The target is conjugal transfer protein TraK from Aeromonas.

Target sequence: MTTKFEQEITAYMSRELESGSLKRADYPAAFLLARTDVMDAMEAGYDLKTIWEFLRETGRIPFRYETFLKYVRKYITERTEGGSTVCSLASK

Starting nanobody binder (numbered sequentially along the chain): EVQLAESGGGLVEPGGSLRLSCAASGRTFDIYLMGWGRQAPGKQRELVATILSSGRTGYVDSVKGRFTISRDNAKNTVYLQMNSLKPEDTAVYYCNALSDDDDGVSLSSWGQGTQVTVSS

Here is the predicted structure of the unmutated complex.
């Protein structure tokens, strides 16, 4: 996330989370804005629970760990499973 | 990757109006957020307005009450109605979409943009 535009979108989503305005239909957008950071943290060896706790504490996502795992599976491991074993980190 | 086509820019007098359009193409992707950014000469691209898939909208303070973002989900198209235009609104306007396409998830690549010039 390196552009002013991307930083501003992320800040907008964080404000929506903080105010309680973000609807469940918009949870995927919150995850997807953090997706690259999640992937980078996984590659660096952080476990998924630590990543989830960090994103919750920094106001990037509103959802429980089980929901976070579903999004990791849907948007990361299922998209990168062209022969990779990284998906073994996602809990079912 | 999602492909975006901006249109509707032009030259307009202060106080005038323009309606920008941005059509997203692609059949198999979901679009979770669409938005407009703008870039004035010598400045970084900045956010103008966003619309979530829920229909919820957000605006930067400098355009609140003057600009309205809307979305036609059936056409994967976002619009920016710009009223009461001021010279400081002069910029190239770009749209962007947060989508999950075949190459992964990202805000889309920036296209050519559409020039909006507000001068008398």
């Amino acid at each position: 996330m390196t552009t002013k535009f991307e930083q501003e979108i992320t800040a907008y989503m964080s404000r929506e989370l903080e105010s309680g305005s973000l609807k469940r239909a918009d949870y995927p957008a919150a995850f997807l804005l953090a997706r690259t950071d999640v992937m980078d943290a996984m590659e660096a060896g952080y476990d998924l629970k630590t990543i989830w706790e960090f994103l919750r504490e920094t106001g990037r996502i509103p959802f429980r760990y089980e929901t976070f795992l579903k999004y990791v599976r849907k948007y990361i491991t299922e998209r990168t499973e062209g022969g990779s074993t990284v998906c073994s980190l996602a809990s079912k | 990757e999602v492909q975006l086509a901006e249109s509707g820019g032009g030259l307009v007098e202060p106080g005038g109006s323009l309606r920008l359009s941005c059509a997203a193409s692609g059949r198999t992707f979901d679009i979770y957020l669409m938005g407009w950014g703008r870039q004035a000469p010598g400045k970084q691209r900045e956010l103008v307005a966003t619309i979530l898939s829920s229909g919820r909208t957000g605006y930067v303070d400098s355009v609140k009450g003057r600009f309205t973002i809307s979305r036609d989900n059936a056409k994967n198209t976002v619009y920016l109605q710009m009223n009461s235009l001021k010279p400081e609104d002069t910029a190239v306007y770009y749209c962007n979409a947060l989508s999950d396409d075949d190459d992964g998830v990202s805000l889309s690549s920036w296209g050519q943009g559409t020039q909006v010039t507000v001068s008398s």

All structures and changes in binding described here are computed predictions rather than measurements.

## Mutant 1: L52→I

The CDR2 mutation L52→I is predicted to be deleterious. In the baseline, the starting design, binder L52 lies against target Y12, M13 and D26. The mutant cannot be placed on the target reliably, so its contacts are unknown. Isoleucine is as hydrophobic as leucine but branches nearer the backbone, which suggests that shape matters here. The baseline is kept.

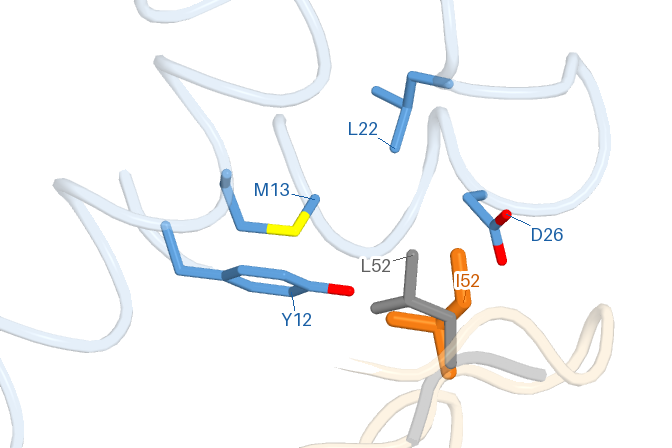
L52→I overlaid on the baseline pose near target Y12, M13 and D26, with the old side chain gray, the new one orange and target residues blue. Dashes in these pictures mark polar contacts in a single prediction; some don't hold up in repeat predictions, and the text doesn't count them.

## Mutant 2: L33→V

Predicted binding is reduced by L33→V in CDR1. Binder L33 makes a hydrophobic contact with target I9, which the shorter valine may be unable to reach. The mutant's binding geometry is too uncertain to confirm this, and leucine stays.

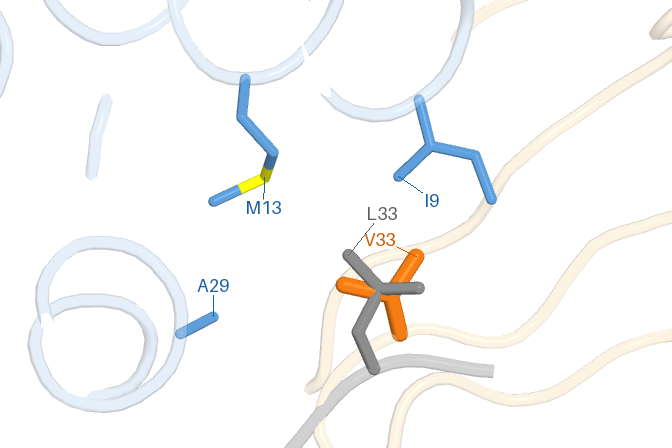
L33→V with target I9, M13 and A29.

## Mutant 3: S108→Y

S108→Y in CDR3 is computed to be favorable. The serine has no consistent contact with the target, whereas the tyrosine rests against target F5 and L33. Binder T50 also gains a contact with target I9, while binder L107 leaves target F5, E6 and I9. The aromatic ring appears to take over coverage of this hydrophobic patch from the neighboring leucine. This mutant becomes the baseline.

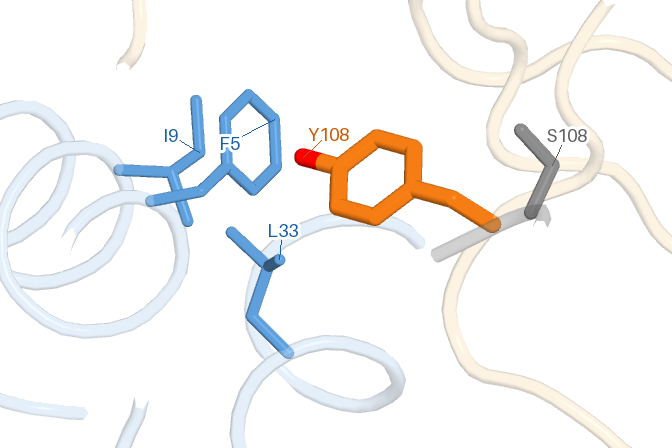
S108→Y with target F5, I9 and L33.

## Mutant 4: L52→S

L52→S is predicted to be strongly deleterious. The baseline leucine sits against target Y12 and D26, and no dependable model of the complex emerges with serine. A small polar side chain probably gives up the nonpolar contact altogether, whereas isoleucine offers similar bulk in a different shape. L52 is retained.

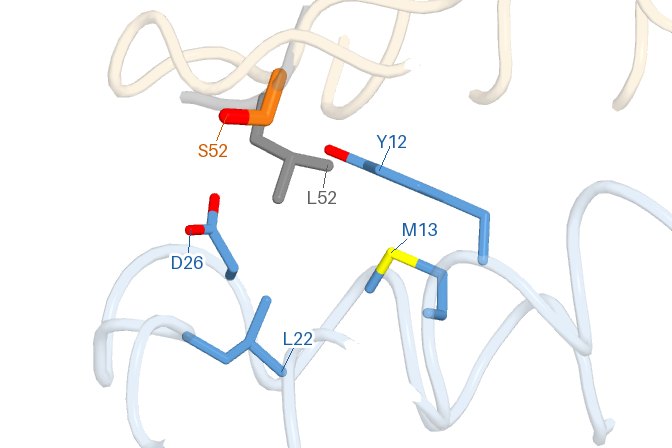
L52→S with target Y12, M13, L22 and D26.

## Mutant 5: R56→I

With R56→I in CDR2, predicted binding is essentially unchanged. Binder R56 forms a salt bridge with target E16 and both touches and hydrogen-bonds to target S21. Isoleucine loses these side-chain polar interactions but still lies against E16 and S21, and a backbone hydrogen bond to target Y12 appears. The salt bridge therefore seems replaceable. The mutation is not carried forward.

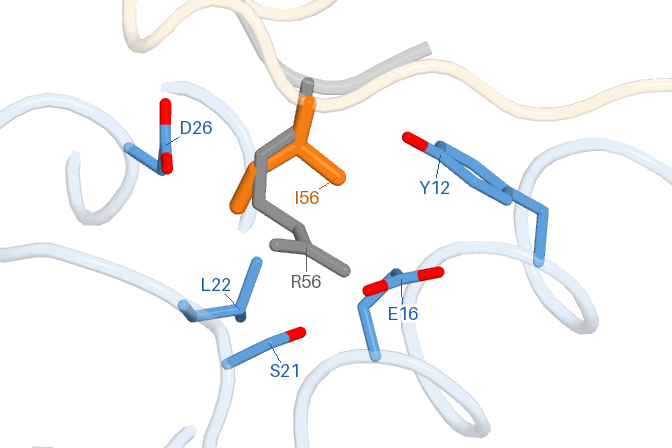
R56→I with target Y12, E16 and S21.

## Mutant 6: L52→W/Y108→L

Combining L52→W in CDR2 with Y108→L in CDR3 is computed to be highly unfavorable. In the baseline, binder L52 meets target Y12 and D26, and binder Y108 meets target F5 and L33. The mutant has no well-defined position on the target. Tryptophan may crowd the first site and leucine may cover less of the second, but their effects cannot be separated. Neither is adopted.

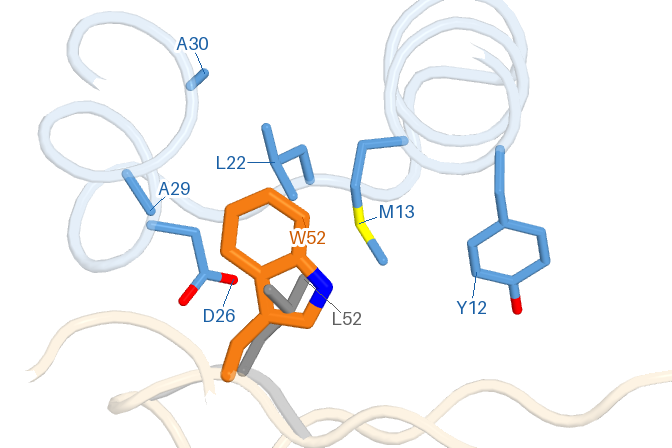
L52→W with target Y12, M13, D26 and A29.

## Mutant 7: R56→Y

Predicted binding is sharply reduced by R56→Y. The arginine's contacts with target E16 and S21 give way to a complex that cannot be modelled with confidence. Lost charge is an insufficient explanation, because isoleucine is tolerated here. More plausibly, the rigid, bulky ring fits poorly where an aliphatic chain can lie. R56 remains.

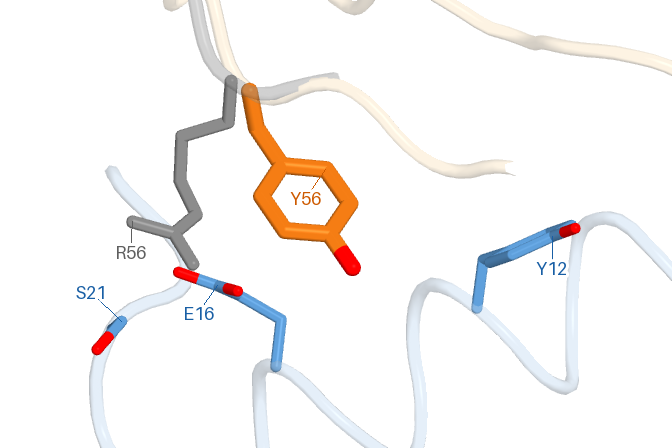
R56→Y with target Y12, E16 and S21.

## Mutant 8: T50→M

T50→M in CDR2 is predicted to be deleterious. Both side chains contact target I9 and Y12, and the differences arise elsewhere. Binder T57 gains a backbone hydrogen bond to target Y12, and binder L107 reaches target L32 and R35. However, framework Q44 loses its contact with target K4, and framework E46 loses its salt bridge to that lysine. The longer methionine may shift the binder at the expense of these framework contacts. Threonine is kept.

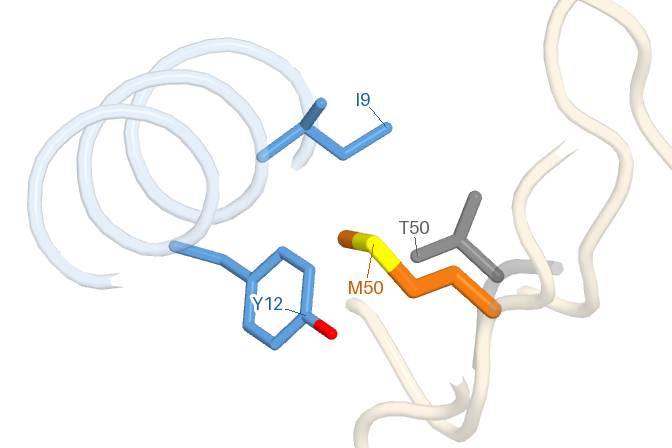
T50→M with target I9 and Y12.

## Mutant 9: T57→Y

The CDR2 mutation T57→Y is predicted to be neutral. Binder T57 only grazes target Y12, and tyrosine makes similarly marginal contact with target Y12 and E16. The position seems too peripheral for a larger side chain to bury useful surface. The baseline stands.

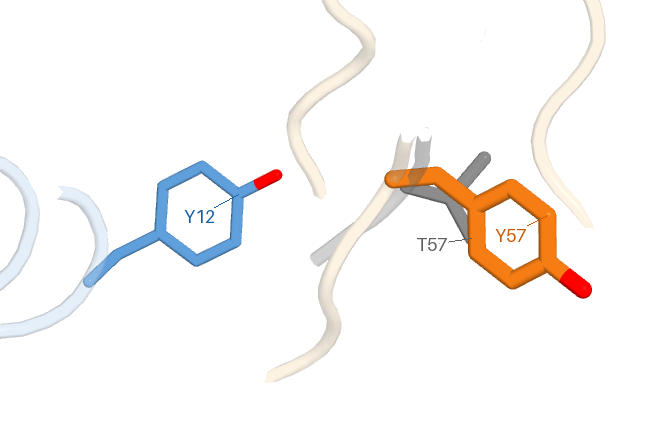
T57→Y with target Y12.

## Mutant 10: S53→D

Predicted binding is about the same with S53→D in CDR2. Binder S53 makes a backbone hydrogen bond to target D26, whereas the aspartate only brushes target A25 and D26. Losing that bond and placing a negative charge near D26 might be expected to carry a cost, so the contacts do not explain the tolerance. The mutation is not retained.

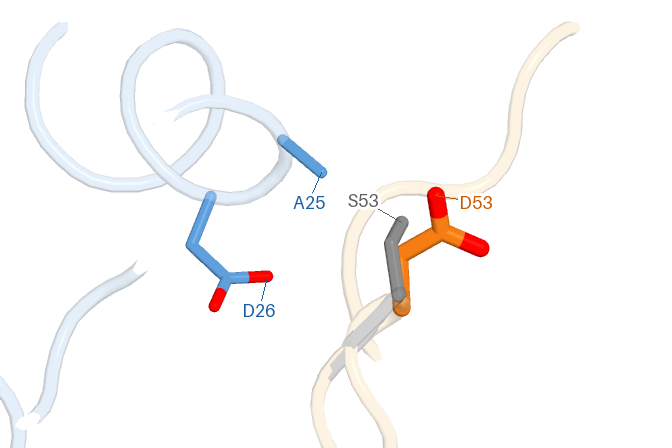
S53→D with target A25 and D26.

## Mutant 11: L52→I/S54→I

The CDR2 pair L52→I/S54→I is computed to be strongly unfavorable. Binder L52 normally contacts target Y12 and D26. Binder S54 lies against target K23 and hydrogen-bonds to D26 through both backbone and side chain. No credible arrangement is obtained for the mutant. The penalty is larger than for L52→I alone, which would fit an added cost from losing the serine hydroxyl, although the two comparisons use different baselines. Both mutations are discarded.

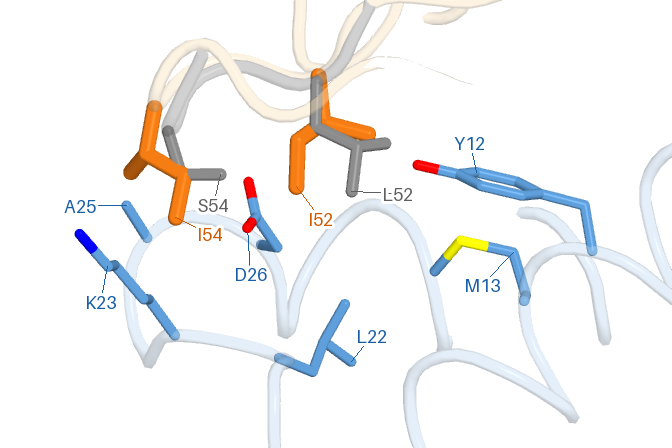
L52→I/S54→I overlaid on the baseline pose, with target Y12, M13, K23 and D26.

## Mutant 12: S53→R

S53→R is predicted to be beneficial. Arginine preserves the backbone hydrogen bond to target D26 and adds contact with target A25, probably through its long aliphatic stem. A positive charge may also suit the vicinity of D26, but no salt bridge is modelled and aspartate is neutral here, so added surface contact is the better-supported explanation. The baseline now carries R53 and Y108.

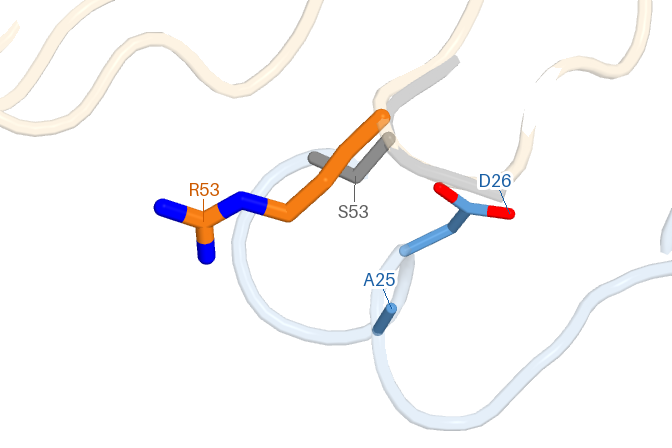
S53→R with target A25 and D26.

## Mutant 13: R56→Y/G58→Y

With R56→Y/G58→Y in CDR2, predicted binding is greatly reduced. In the baseline, binder R56 engages target E16 and S21, while binder G58 skims target Y12. The mutant's placement is unresolved. R56→Y alone incurs a large penalty on the previous baseline and could account for this one, leaving the effect of G58→Y unknown. Neither is carried forward.

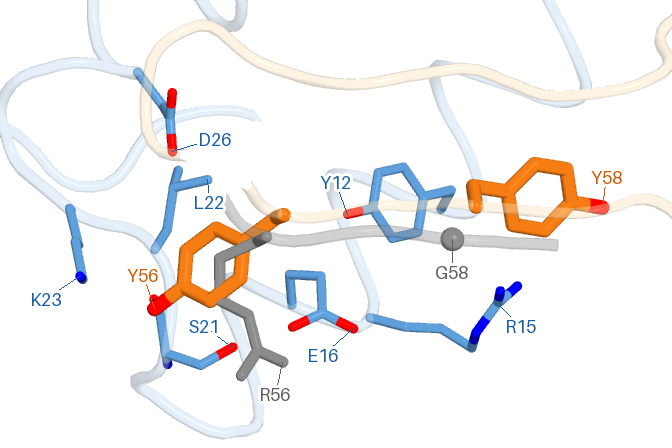
R56→Y/G58→Y with target Y12, R15, E16 and S21.

## Mutant 14: S106→A

S106→A in CDR3 is computed to be neutral. Binder S106 touches target L32, and alanine has no persistent partner on the target. Neither that contact nor the hydroxyl appears to contribute much. Serine is left in place.

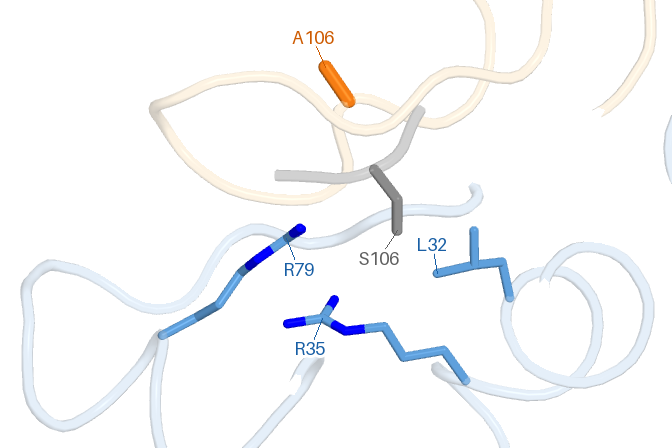
S106→A with target L32, R35 and R79.

## Mutant 15: D100→A

Predicted binding is reduced by the CDR3 mutation D100→A. Aspartate and alanine both contact target Y75. Elsewhere, binder N96 gains target F5, and binder V105 gains target L32 and R35, but binder L47 and T50 lose target I9 and binder R53 loses target A25. The carboxylate may help orient the binder near the basic target residues K74 and R79, although it forms no salt bridge in this baseline. D100 is kept.

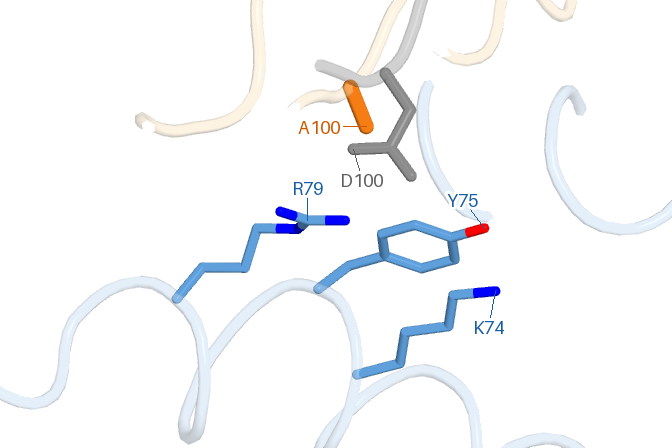
D100→A with target K74, Y75 and R79.

## Mutant 16: N96→S/G104→Y

The CDR3 pair N96→S/G104→Y is predicted to be deleterious. Binder N96 has only slight contact with target F5, which serine meets more fully. Binder G104 grazes target R35 and R79, and tyrosine likewise only grazes target R35 and E81. Binder Y108 gains a contact with target E6. These changes do not explain the penalty, which cannot be assigned to either mutation, although replacing glycine could restrict the loop. The baseline is retained.

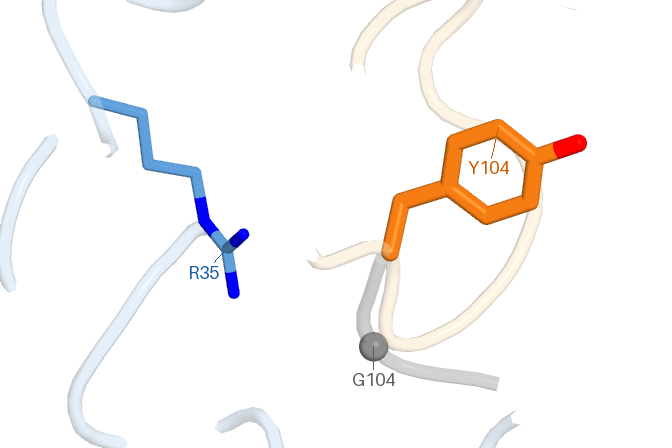
G104→Y near target R35, with the baseline binder overlaid on the mutant's pose.

## Mutant 17: L107→V

L107→V in CDR3 leaves predicted binding effectively unchanged. Neither residue makes lasting contact with the target, consistent with binder L107 having left the interface when Y108 was introduced. Binder S106 gains a hydrogen bond to target R79, while binder L98 loses target A29 and L33, and these shifts may offset each other. The mutation is not adopted.

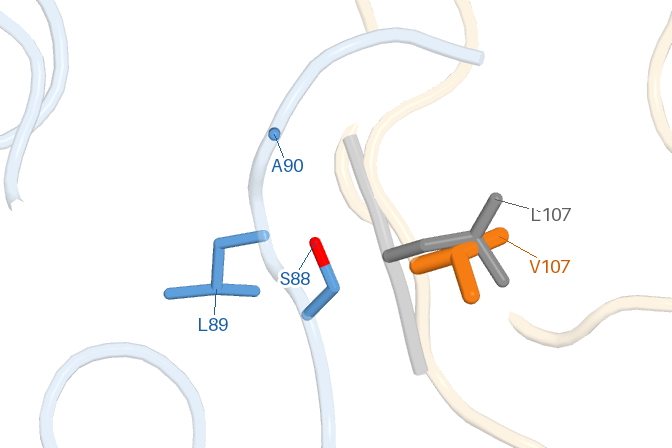
L107→V with target S88, L89 and A90.

## Mutant 18: Y32→L/L107→G

Predicted binding is improved by Y32→L/L107→G, in CDR1 and CDR3 respectively. Binder Y32 lies against target P28, A29 and L32 and hydrogen-bonds to target Y75; leucine keeps only the contacts with P28 and A29. Binder position 107 stays out of steady contact. Binder L98 loses target A29 and L32, but binder D103 now lies against target R35, forming a salt bridge and a backbone hydrogen bond.

A smaller residue at position 32, a more flexible backbone at 107, or both may let CDR3 settle against this basic surface. Neither mutation is tested alone, so the credit belongs to the pair, and both enter the baseline.

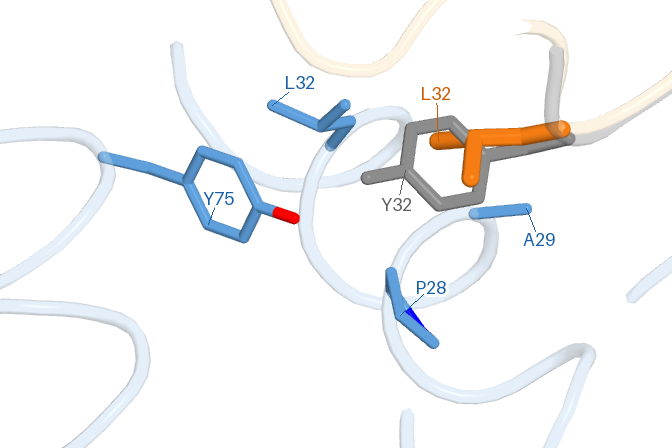
Y32→L with target P28, A29, L32 and Y75.

## Mutant 19: D100→L

D100→L is computed to be highly unfavorable. In this baseline, binder D100 forms a salt bridge with target K74, touches and hydrogen-bonds to target Y75, and makes a backbone hydrogen bond to target R79. Leucine offers only nonpolar contact with target L32 and Y75, and binder D103 loses its interactions with target R35.

New backbone and side-chain hydrogen bonds to R35, from binder G104 and S106 respectively, and a contact between binder L32 and target L32 apparently fail to compensate. Together with the alanine result, this suggests that the carboxylate helps position CDR3. Aspartate is retained.

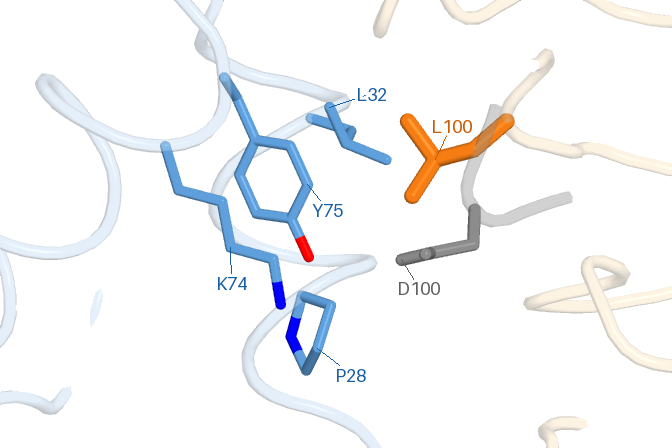
D100→L with target P28, L32, K74 and Y75.

## Final design and target preferences

The best design overall is mutant 18, which carries Y32→L/S53→R/L107→G/S108→Y relative to the start. Its predicted binding is greatly improved, and its interface is modelled with moderate confidence.

Final sequence: EVQLAESGGGLVEPGGSLRLSCAASGRTFDILLMGWGRQAPGKQRELVATILRSGRTGYVDSVKGRFTISRDNAKNTVYLQMNSLKPEDTAVYYCNALSDDDDGVSGYSWGQGTQVTVSS

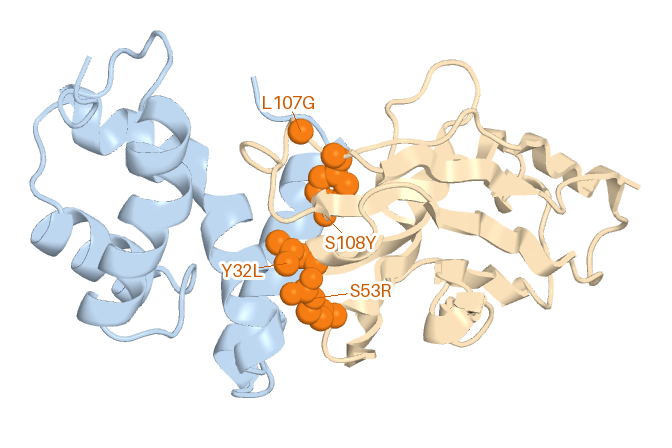
The final complex, with the target pale blue, the binder pale orange and side chains that differ from the start as orange spheres.

The predictions favor hydrophobic coverage of the helical face containing target F5, I9 and Y12. An aromatic residue at binder position 108 joins framework L47 and W110 around F5, while binder L47 and T50 cover I9. Leucine is preferred at binder position 52, against target Y12 and D26, and over valine at binder position 33. Binder L32, L98 and V105 extend the nonpolar contact to target P28, A29 and L33.

Around this core, the models favor polar partners. Target D26 takes hydrogen bonds from binder S54 and the backbone of binder R53, whose long side chain reaches target A25. Binder position 56 accepts arginine or isoleucine beside target E16 and S21, and framework Q44 and E46 engage target K4. The basic patch of target R35, K74 and R79 suits an acidic CDR3, with aspartates at 100 and 103; the D103 salt bridges are present in the design that pairs binder L32 with G107.

The predictions argue against reshaping or shrinking binder L52, lengthening T50 to methionine, placing tyrosine at 56, or replacing D100 with a nonpolar residue. The single substitutions tried at binder positions 57, 106 and 107 offer no predicted gain.